User: The target is an SMP domain-containing protein from rosids, possibly just one domain of it.

Target sequence: MNSMVEQFSHNAPMNSMTPASLVEDMNSGASGGVTIGEALEATVLTAGKKPVEWSDAAAIQAAEVRATGRTNIVPGGVAAAAQSAATLNSRTEKDEDKMKLADILADATTKLPKDRAATRRDAEGVTGAEMRNDPSLATHPGGVSASVAAAARLNQNNDN

Starting minibinder: SLLSKEEKKAMKEMFKELKKAIKNGETTFRMSFVFKDDGNKPVVRDYVLPLNDPDFVEALEKMSDKQLSLAILVIVLFIFQQA

Modelled complex:
């Protein structure tokens, strides 16, 4: 069951599934894989326009506590902002007026007082938080848990 | 291994073209992915980056190459799951 894309392109088919710079970093034996904060920021590219929901806030909280090692969210941090955004959005009618994941996650690395490389266990925890707080008990494609899981997968291949 | 030498080269070219598209003021950047399926015809799926969105471009320009690589992997996995 190899699910990897054989090629991709800009305006034409390509043969690669992943960016070469990440590949070079992961394959060259360099330590310091993709961090939880970096994965949160990358979600801006894959789901940045998505209105913040409670499932997102729960996933972001799980990611933050795993990154910091604390038992509580950081005051004024990314999880706090996500929880506030989810609350505001629940009372907001028009999607254009809702806060989006990009508004919360763009500066995630700077809002984490401590960070570390994402692991498979981190991805499982973040995925579980997202699922449990979704009305359909699902994860959001391209969302928070997807980014942490992708980071964990990339770090797994960098096991020199 | 997820990555071949050919795949690394293709990714470098894609990032070069993305930076060029931004510099040239293009409004979208279309990525086409070709999936090899067991015993079936190749499937082509497109994903479009909205370069006309200044907030998106600002975020993109702040990303490290690692974060861009992660984002592309997320897109690939998402598109594949839809197949």
């Amino acid at each position: 069951m190899n699910s990897m894309v054989e090629q991709f392109s800009h305006n034409a088919p390509m043969n690669s599934m992943t960016p070469a710079s990440l590949v070079e970093d992961m394959n060259s034996g360099a330590s310091g894989g993709v961090t939880i904060g970096e994965a949160l920021e990358a979600t801006v590219l894959t789901a940045g326009k998505k209105p913040v929901e409670w499932s997102d806030a729960a996933a972001i909280q799980a990611a933050e506590v795993r990154a910091t090692g604390r038992t509580n969210i950081v005051p004024g941090g990314v999880a706090a902002a996500a929880q506030s955004a989810a609350t505001l959005n629940s009372r907001t009618e028009k999607d254009e007026d809702k806060m989006k994941l990009a508004d919360i996650l763009a500066d995630a690395t700077t809002k984490l007082p401590k960070d570390r490389a994402a692991t498979r266990r981190d991805a499982e925890g973040v995925t579980g938080a997202e699922m449990r707080n979704d009305p359909s008990l699902a994860t959001h494609p391209g969302g928070v848990s997807a980014s942490v899981a992708a980071a964990a997968r990339l770090n797994q291949n960098n096991d020199n | 291994s997820l990555l071949s030498k050919e795949e690394k080269k293709a990714m470098k070219e894609m990032f070069k073209e993305l930076k060029k598209a931004i510099k040239n003021g293009e409004t979208t950047f279309r990525m086409s992915f070709v999936f090899k399926d067991d015993g079936n015809k190749p499937v082509v799926r497109d994903y479009v980056l909205p370069l006309n969105d200044p907030d998106f471009v600002e975020a993109l320009e702040k990303m490290s190459d690692k974060q861009l690589s992660l984002a592309i992997l997320v897109i690939v996995l998402f598109i594949f799951q839809q197949a």

Model: Every structure and outcome here is a computed prediction, and none rests on a binding measurement.

User: Binder M63, in the loop before helix 3, packs on target A42 and L45. What does M63H do?

Model: The mutant is predicted to bind far worse. No reliable bound structure emerges, so its contacts are unknown. A flexible, greasy methionine probably suits this nonpolar patch better than a rigid, polar ring.

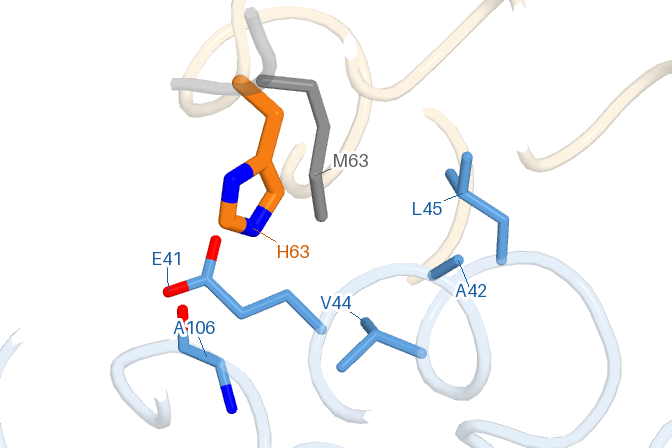
M63H near target E41, A42, V44 and L45, with the old side chain gray, the new one orange and target residues blue. The close-ups each come from a single predicted structure, whose polar contacts are dashed; the discussion ignores those that don't recur across predictions.

User: L77, in binder helix 3, rests against target R153. How does L77N fare?

Model: Predicted binding improves, making this the best design so far. N77 has no consistent target contact, but binder S32 gains a backbone hydrogen bond with target F8, binder E26 bonds to target H10, and binder F33 meets target Q7. The contacts do not show how the substitution brings about these distant gains.

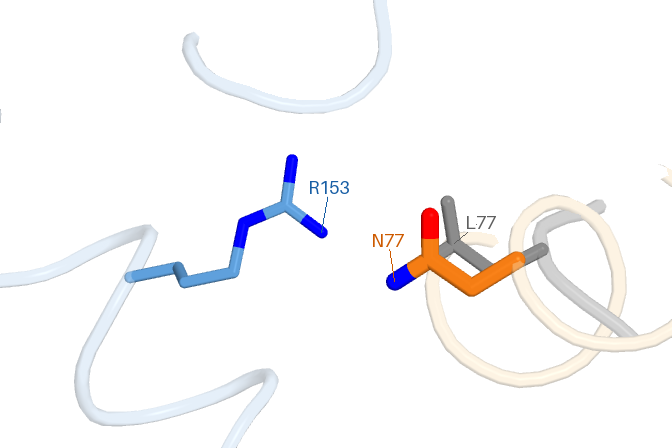
L77N beside target R153.

User: V34, in binder strand 1, pairs backbones with target E6 and packs on E6 and F8, while N77 has no regular partner. What about V34S/N77L?

Model: This pair is predicted to bind worse. The binder shifts, S34 only grazes target Q7, L77 grazes target R153, and the backbone bonds to target E6 and F8 disappear. Serine favors strands less than valine, but restoring leucine also undoes the earlier gain, so either could be responsible.

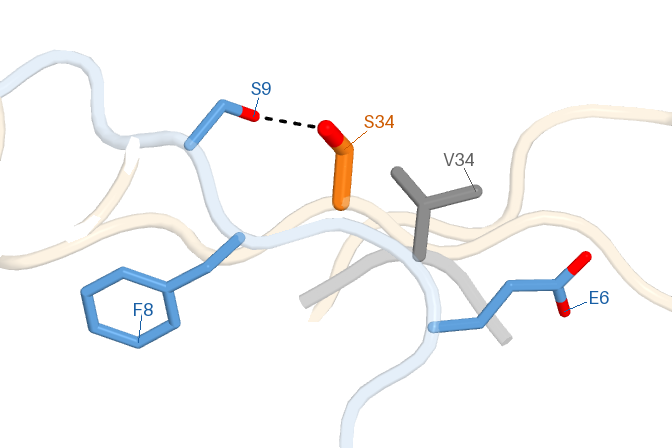
V34S with target E6, F8 and S9.

User: And E7I? That glutamate in binder helix 1 lies against target S16 and M17.

Model: Predicted binding is about the same, so E7 stays. In a shifted pose, I7 touches target D25. Binder V76 and F80 pick up target L22 and P19, while binder L3 and M11 lose packing, perhaps an even trade.

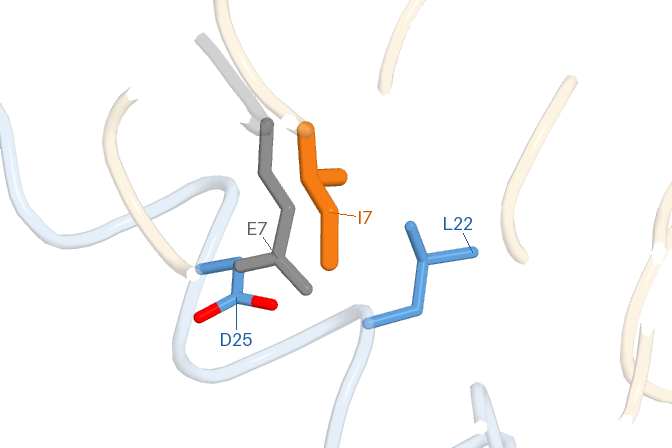
E7I near target L22 and D25, with the old binder overlaid on the new pose.

User: E17, also in binder helix 1, just brushes target S9 and H10. Does E17D matter?

Model: Predicted binding hardly changes, and E17 is retained. The shorter D17 holds no steady contact, and the binder moves, shedding some contacts elsewhere. The original glancing touch probably contributes little.

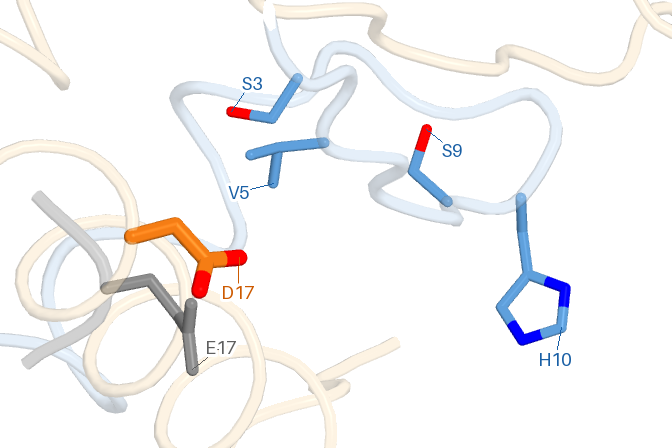
E17D with target S3, V5, S9 and H10.

User: Binder E6 in helix 1 skims target N15, and V74 in helix 3 packs on target T46, G142 and A146. What happens with E6G/V74I?

Model: Binding is predicted to be far worse. G6 has no stable contact, I74 moves onto target A42 and S147, and the shifted binder loses its backbone bond to target F8. Isoleucine may be too large for valine's niche, or glycine may loosen helix 1; the mutant cannot separate the two.

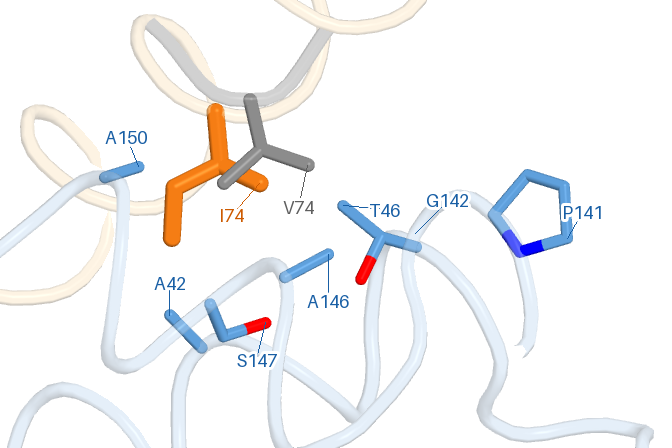
V74I among target A42, T46, G142, A146 and S147.

User: Q67, in binder helix 3, packs on target E38 and hydrogen-bonds to its backbone and to target E41. How about Q67K?

Model: It is predicted to bind far worse, with no trustworthy pose to inspect. Lysine might seem suited to two glutamates, but it probably cannot reproduce the hydrogen-bond geometry of glutamine's amide.

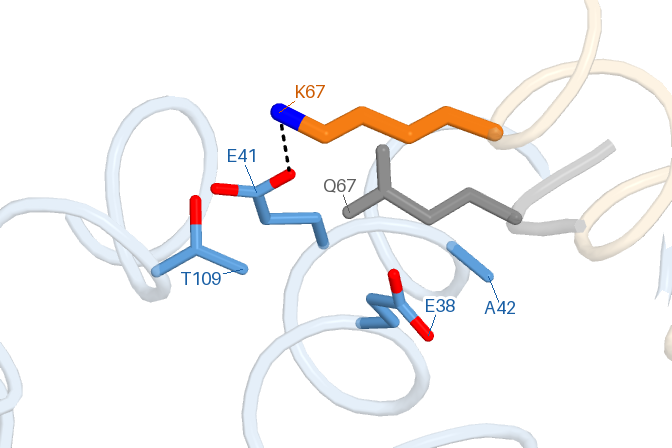
Q67K near target E38, E41 and A42.

User: F35, in binder strand 1, lightly touches target S3, M4 and V5. What does F35Y bring?

Model: The prediction is essentially level, so it is not adopted. Y35 hydrogen-bonds to the backbone of target S3 and packs on V5, while binder E26 loses its bond to target H10. These changes may cancel.

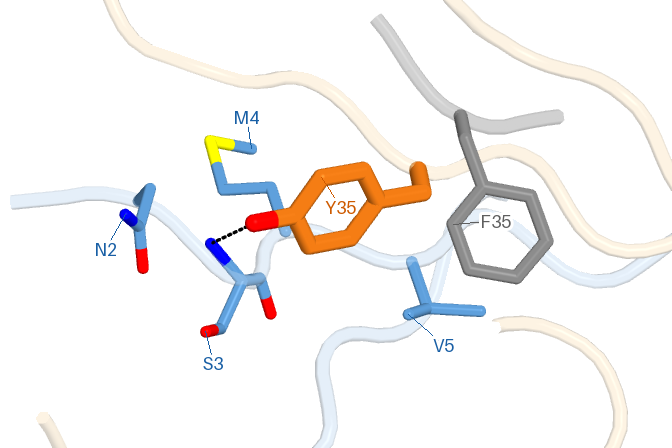
F35Y alongside target N2, S3, M4 and V5.

User: K8, in binder helix 1, makes slight contact with target D25. What if K8E reverses its charge?

Model: The mutant is expected to bind about as well, and K8 remains. The pose shifts and E8 has no lasting contact, suggesting that the lysine's attraction to D25 matters little.

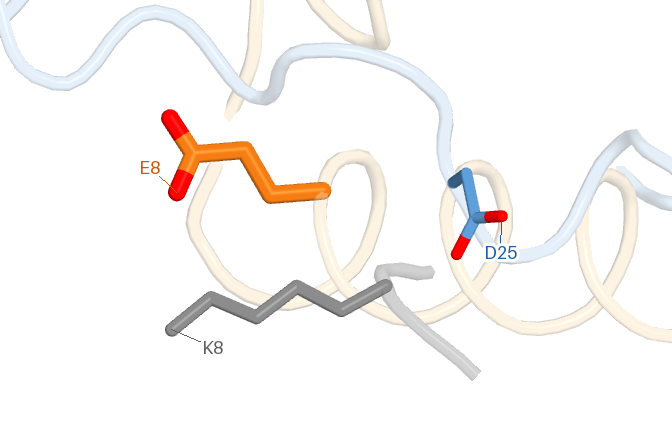
K8E near target D25.

User: S32, in binder strand 1, packs on target F8 and pairs with its backbone; N77 still lacks a steady partner. What about S32T/N77D?

Model: Together they are predicted to bind worse. D77 forms a salt bridge with target R153, but T32 loses the backbone bond and only brushes target Q7, F8 and S9. The lost pairing may outweigh the bridge, though neither substitution is tested alone.

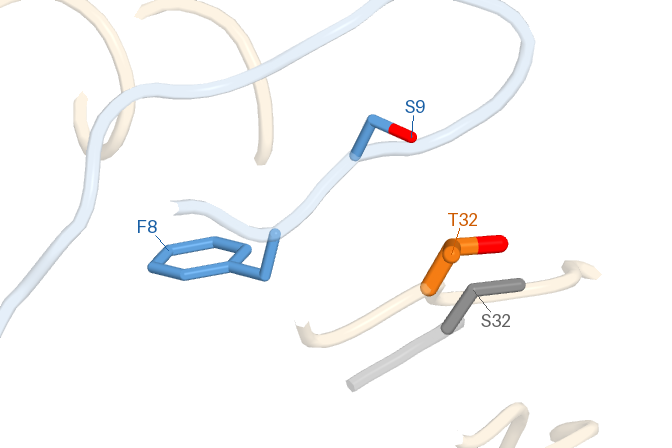
S32T beside target F8 and S9.

User: Binder S1, at the N-terminus, grazes target E24, and L73 in helix 3 packs on target P19, A150 and L154. How does S1R/L73E do?

Model: The predictions have it binding far worse. The binder shifts, and R1 touches target N157. E73 keeps target A150 and forms a salt bridge with R153, but loses P19 and L154. Putting a charge on this hydrophobic patch is a plausible cause, although R1 may contribute.

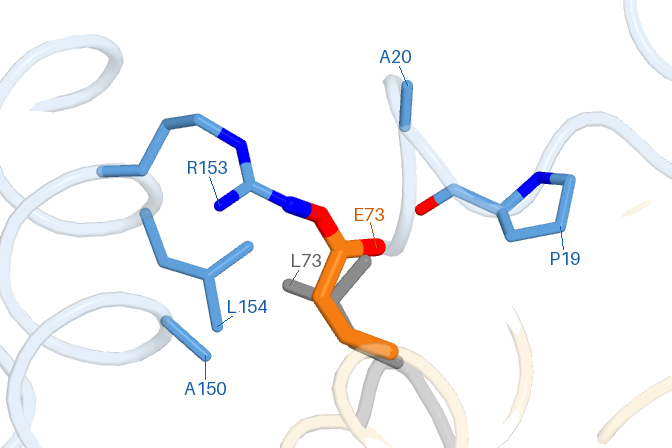
L73E among target P19, A20, A150, R153 and L154.

User: F29, in binder strand 1, packs on target H10. What is the effect of F29L?

Model: It is predicted to bind better and joins L77N in the best design so far. L29 itself has no steady target contact. The binder repositions, so the backbones of its S1 and L2 bond to target R153, and that of S1 also to Q156, while packing on target S21 and M17 is lost. The benefit seems indirect, perhaps because the smaller side chain permits this new placement.

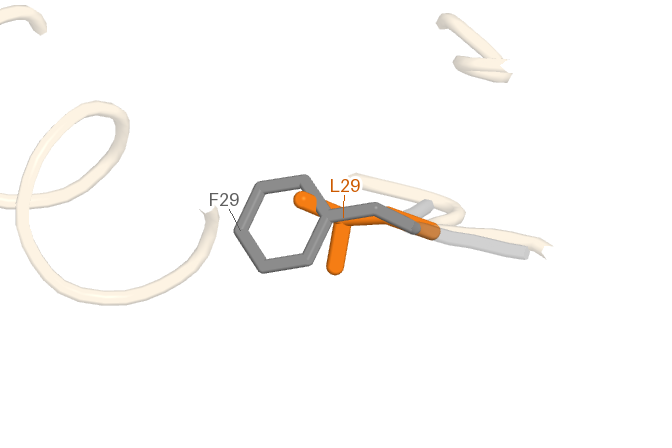
F29L, with the old binder overlaid on the new pose and no target residue close enough to draw.

User: Binder S1 now bonds through its backbone to target R153 and Q156, and D53, in a binder loop, forms a salt bridge with target K49. What about S1Q/D53N?

Model: Predicted binding is worse. Q1 keeps only the R153 bond, neutral N53 scarcely reaches K49, and binder D55 loses its own salt bridge to that lysine. Losses at either site could explain the decline.

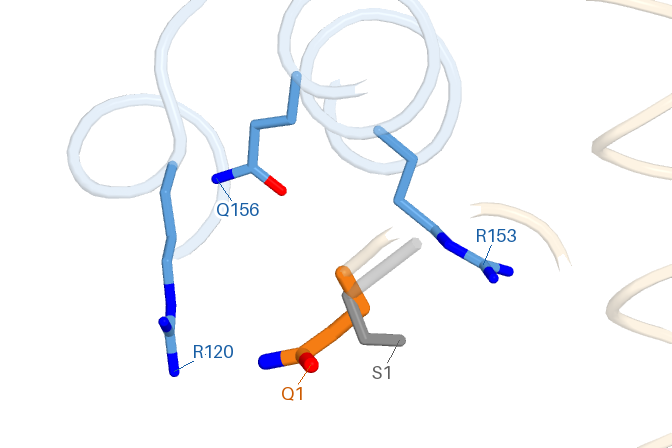
S1Q near target R120, R153 and Q156, with the old binder overlaid on the new pose.

User: A71, in binder helix 3, sits against target L45. What does A71F do?

Model: Predicted binding stays much the same, so alanine is kept. F71 reaches target T46 as well as L45, but the pose shifts, parting binder V74 from target G142 and binder I75 from T46. The ring seems to gain contact at its neighbors' expense.

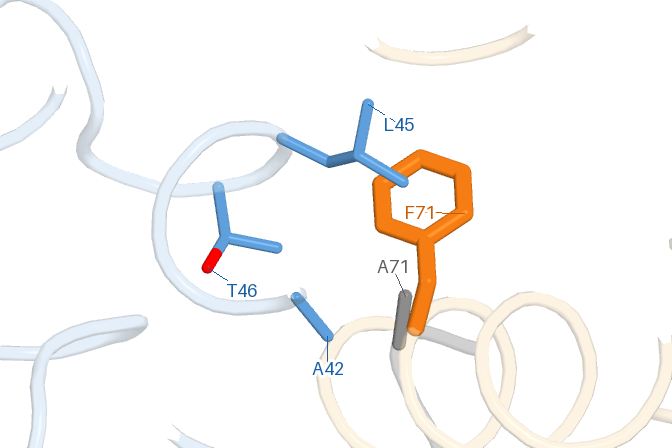
A71F with target A42, L45 and T46.

User: F33, in binder strand 1, now has no consistent target contact, while S69 in helix 3 packs on target M26. How does F33H/S69Q fare?

Model: This mutant is predicted to bind better, and both substitutions are carried forward. H33 also lacks a steady partner, whereas Q69 hydrogen-bonds to the backbone of target L22 and packs on M26 and L154. The binder shifts, bringing its F15 and L18 onto target M14 and giving up both K49 salt bridges. Glutamine's longer reach may help, but an indirect effect of H33 cannot be excluded.

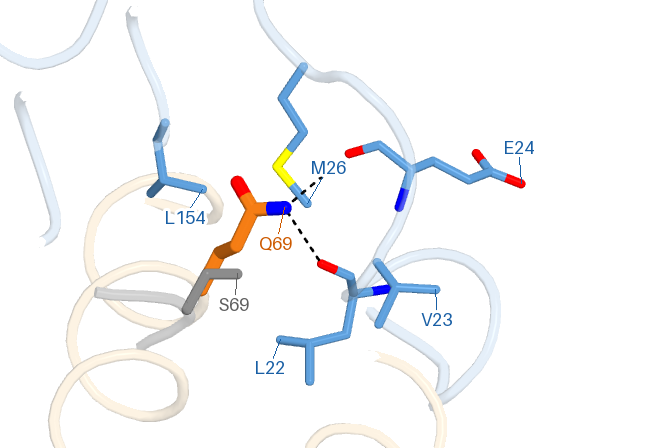
S69Q with target L22, V23, E24, M26 and L154.

User: Which design comes out best overall?

Model: The one carrying F29L/F33H/S69Q/L77N. It is predicted to bind far better than the start, with a confidently modelled interface.

Final sequence: SLLSKEEKKAMKEMFKELKKAIKNGETTLRMSHVFKDDGNKPVVRDYVLPLNDPDFVEALEKMSDKQLQLAILVIVNFIFQQA

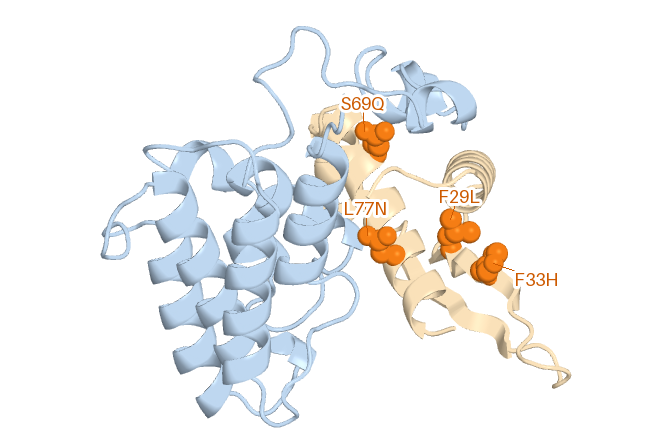
The final complex, with the target pale blue, the binder pale orange and side chains that differ from the start as orange spheres.

User: What does this target want from a binder?

Model: The predictions favor a nonpolar surface centered on binder helix 3. Binder M63 and A71 cover target L45, L70 and L73 cover target A150 and L154, and compact V74 fits against target T46, G142 and A146. Neutral amides supply hydrogen bonds: binder Q67 to target E38 and E41, Q69 to target L22 and, in the final model, N77 to target R153. That model also lays binder helix 1, notably hydrophobic F15, against the target stretch from M14 to V23, while the binder's N-terminal backbone holds target R153. Strand 1, with leucine at 29 and histidine at 33, no longer makes steady contact.

The clearest substitutions to avoid are histidine at binder position 63 and lysine at 67. Glutamate at 73 and isoleucine at 74 are suspect, though each is seen only with another substitution. Salt bridges alone are a poor guide, since both mutants that add one to target R153 are predicted to bind worse, and the final design does without those to target K49.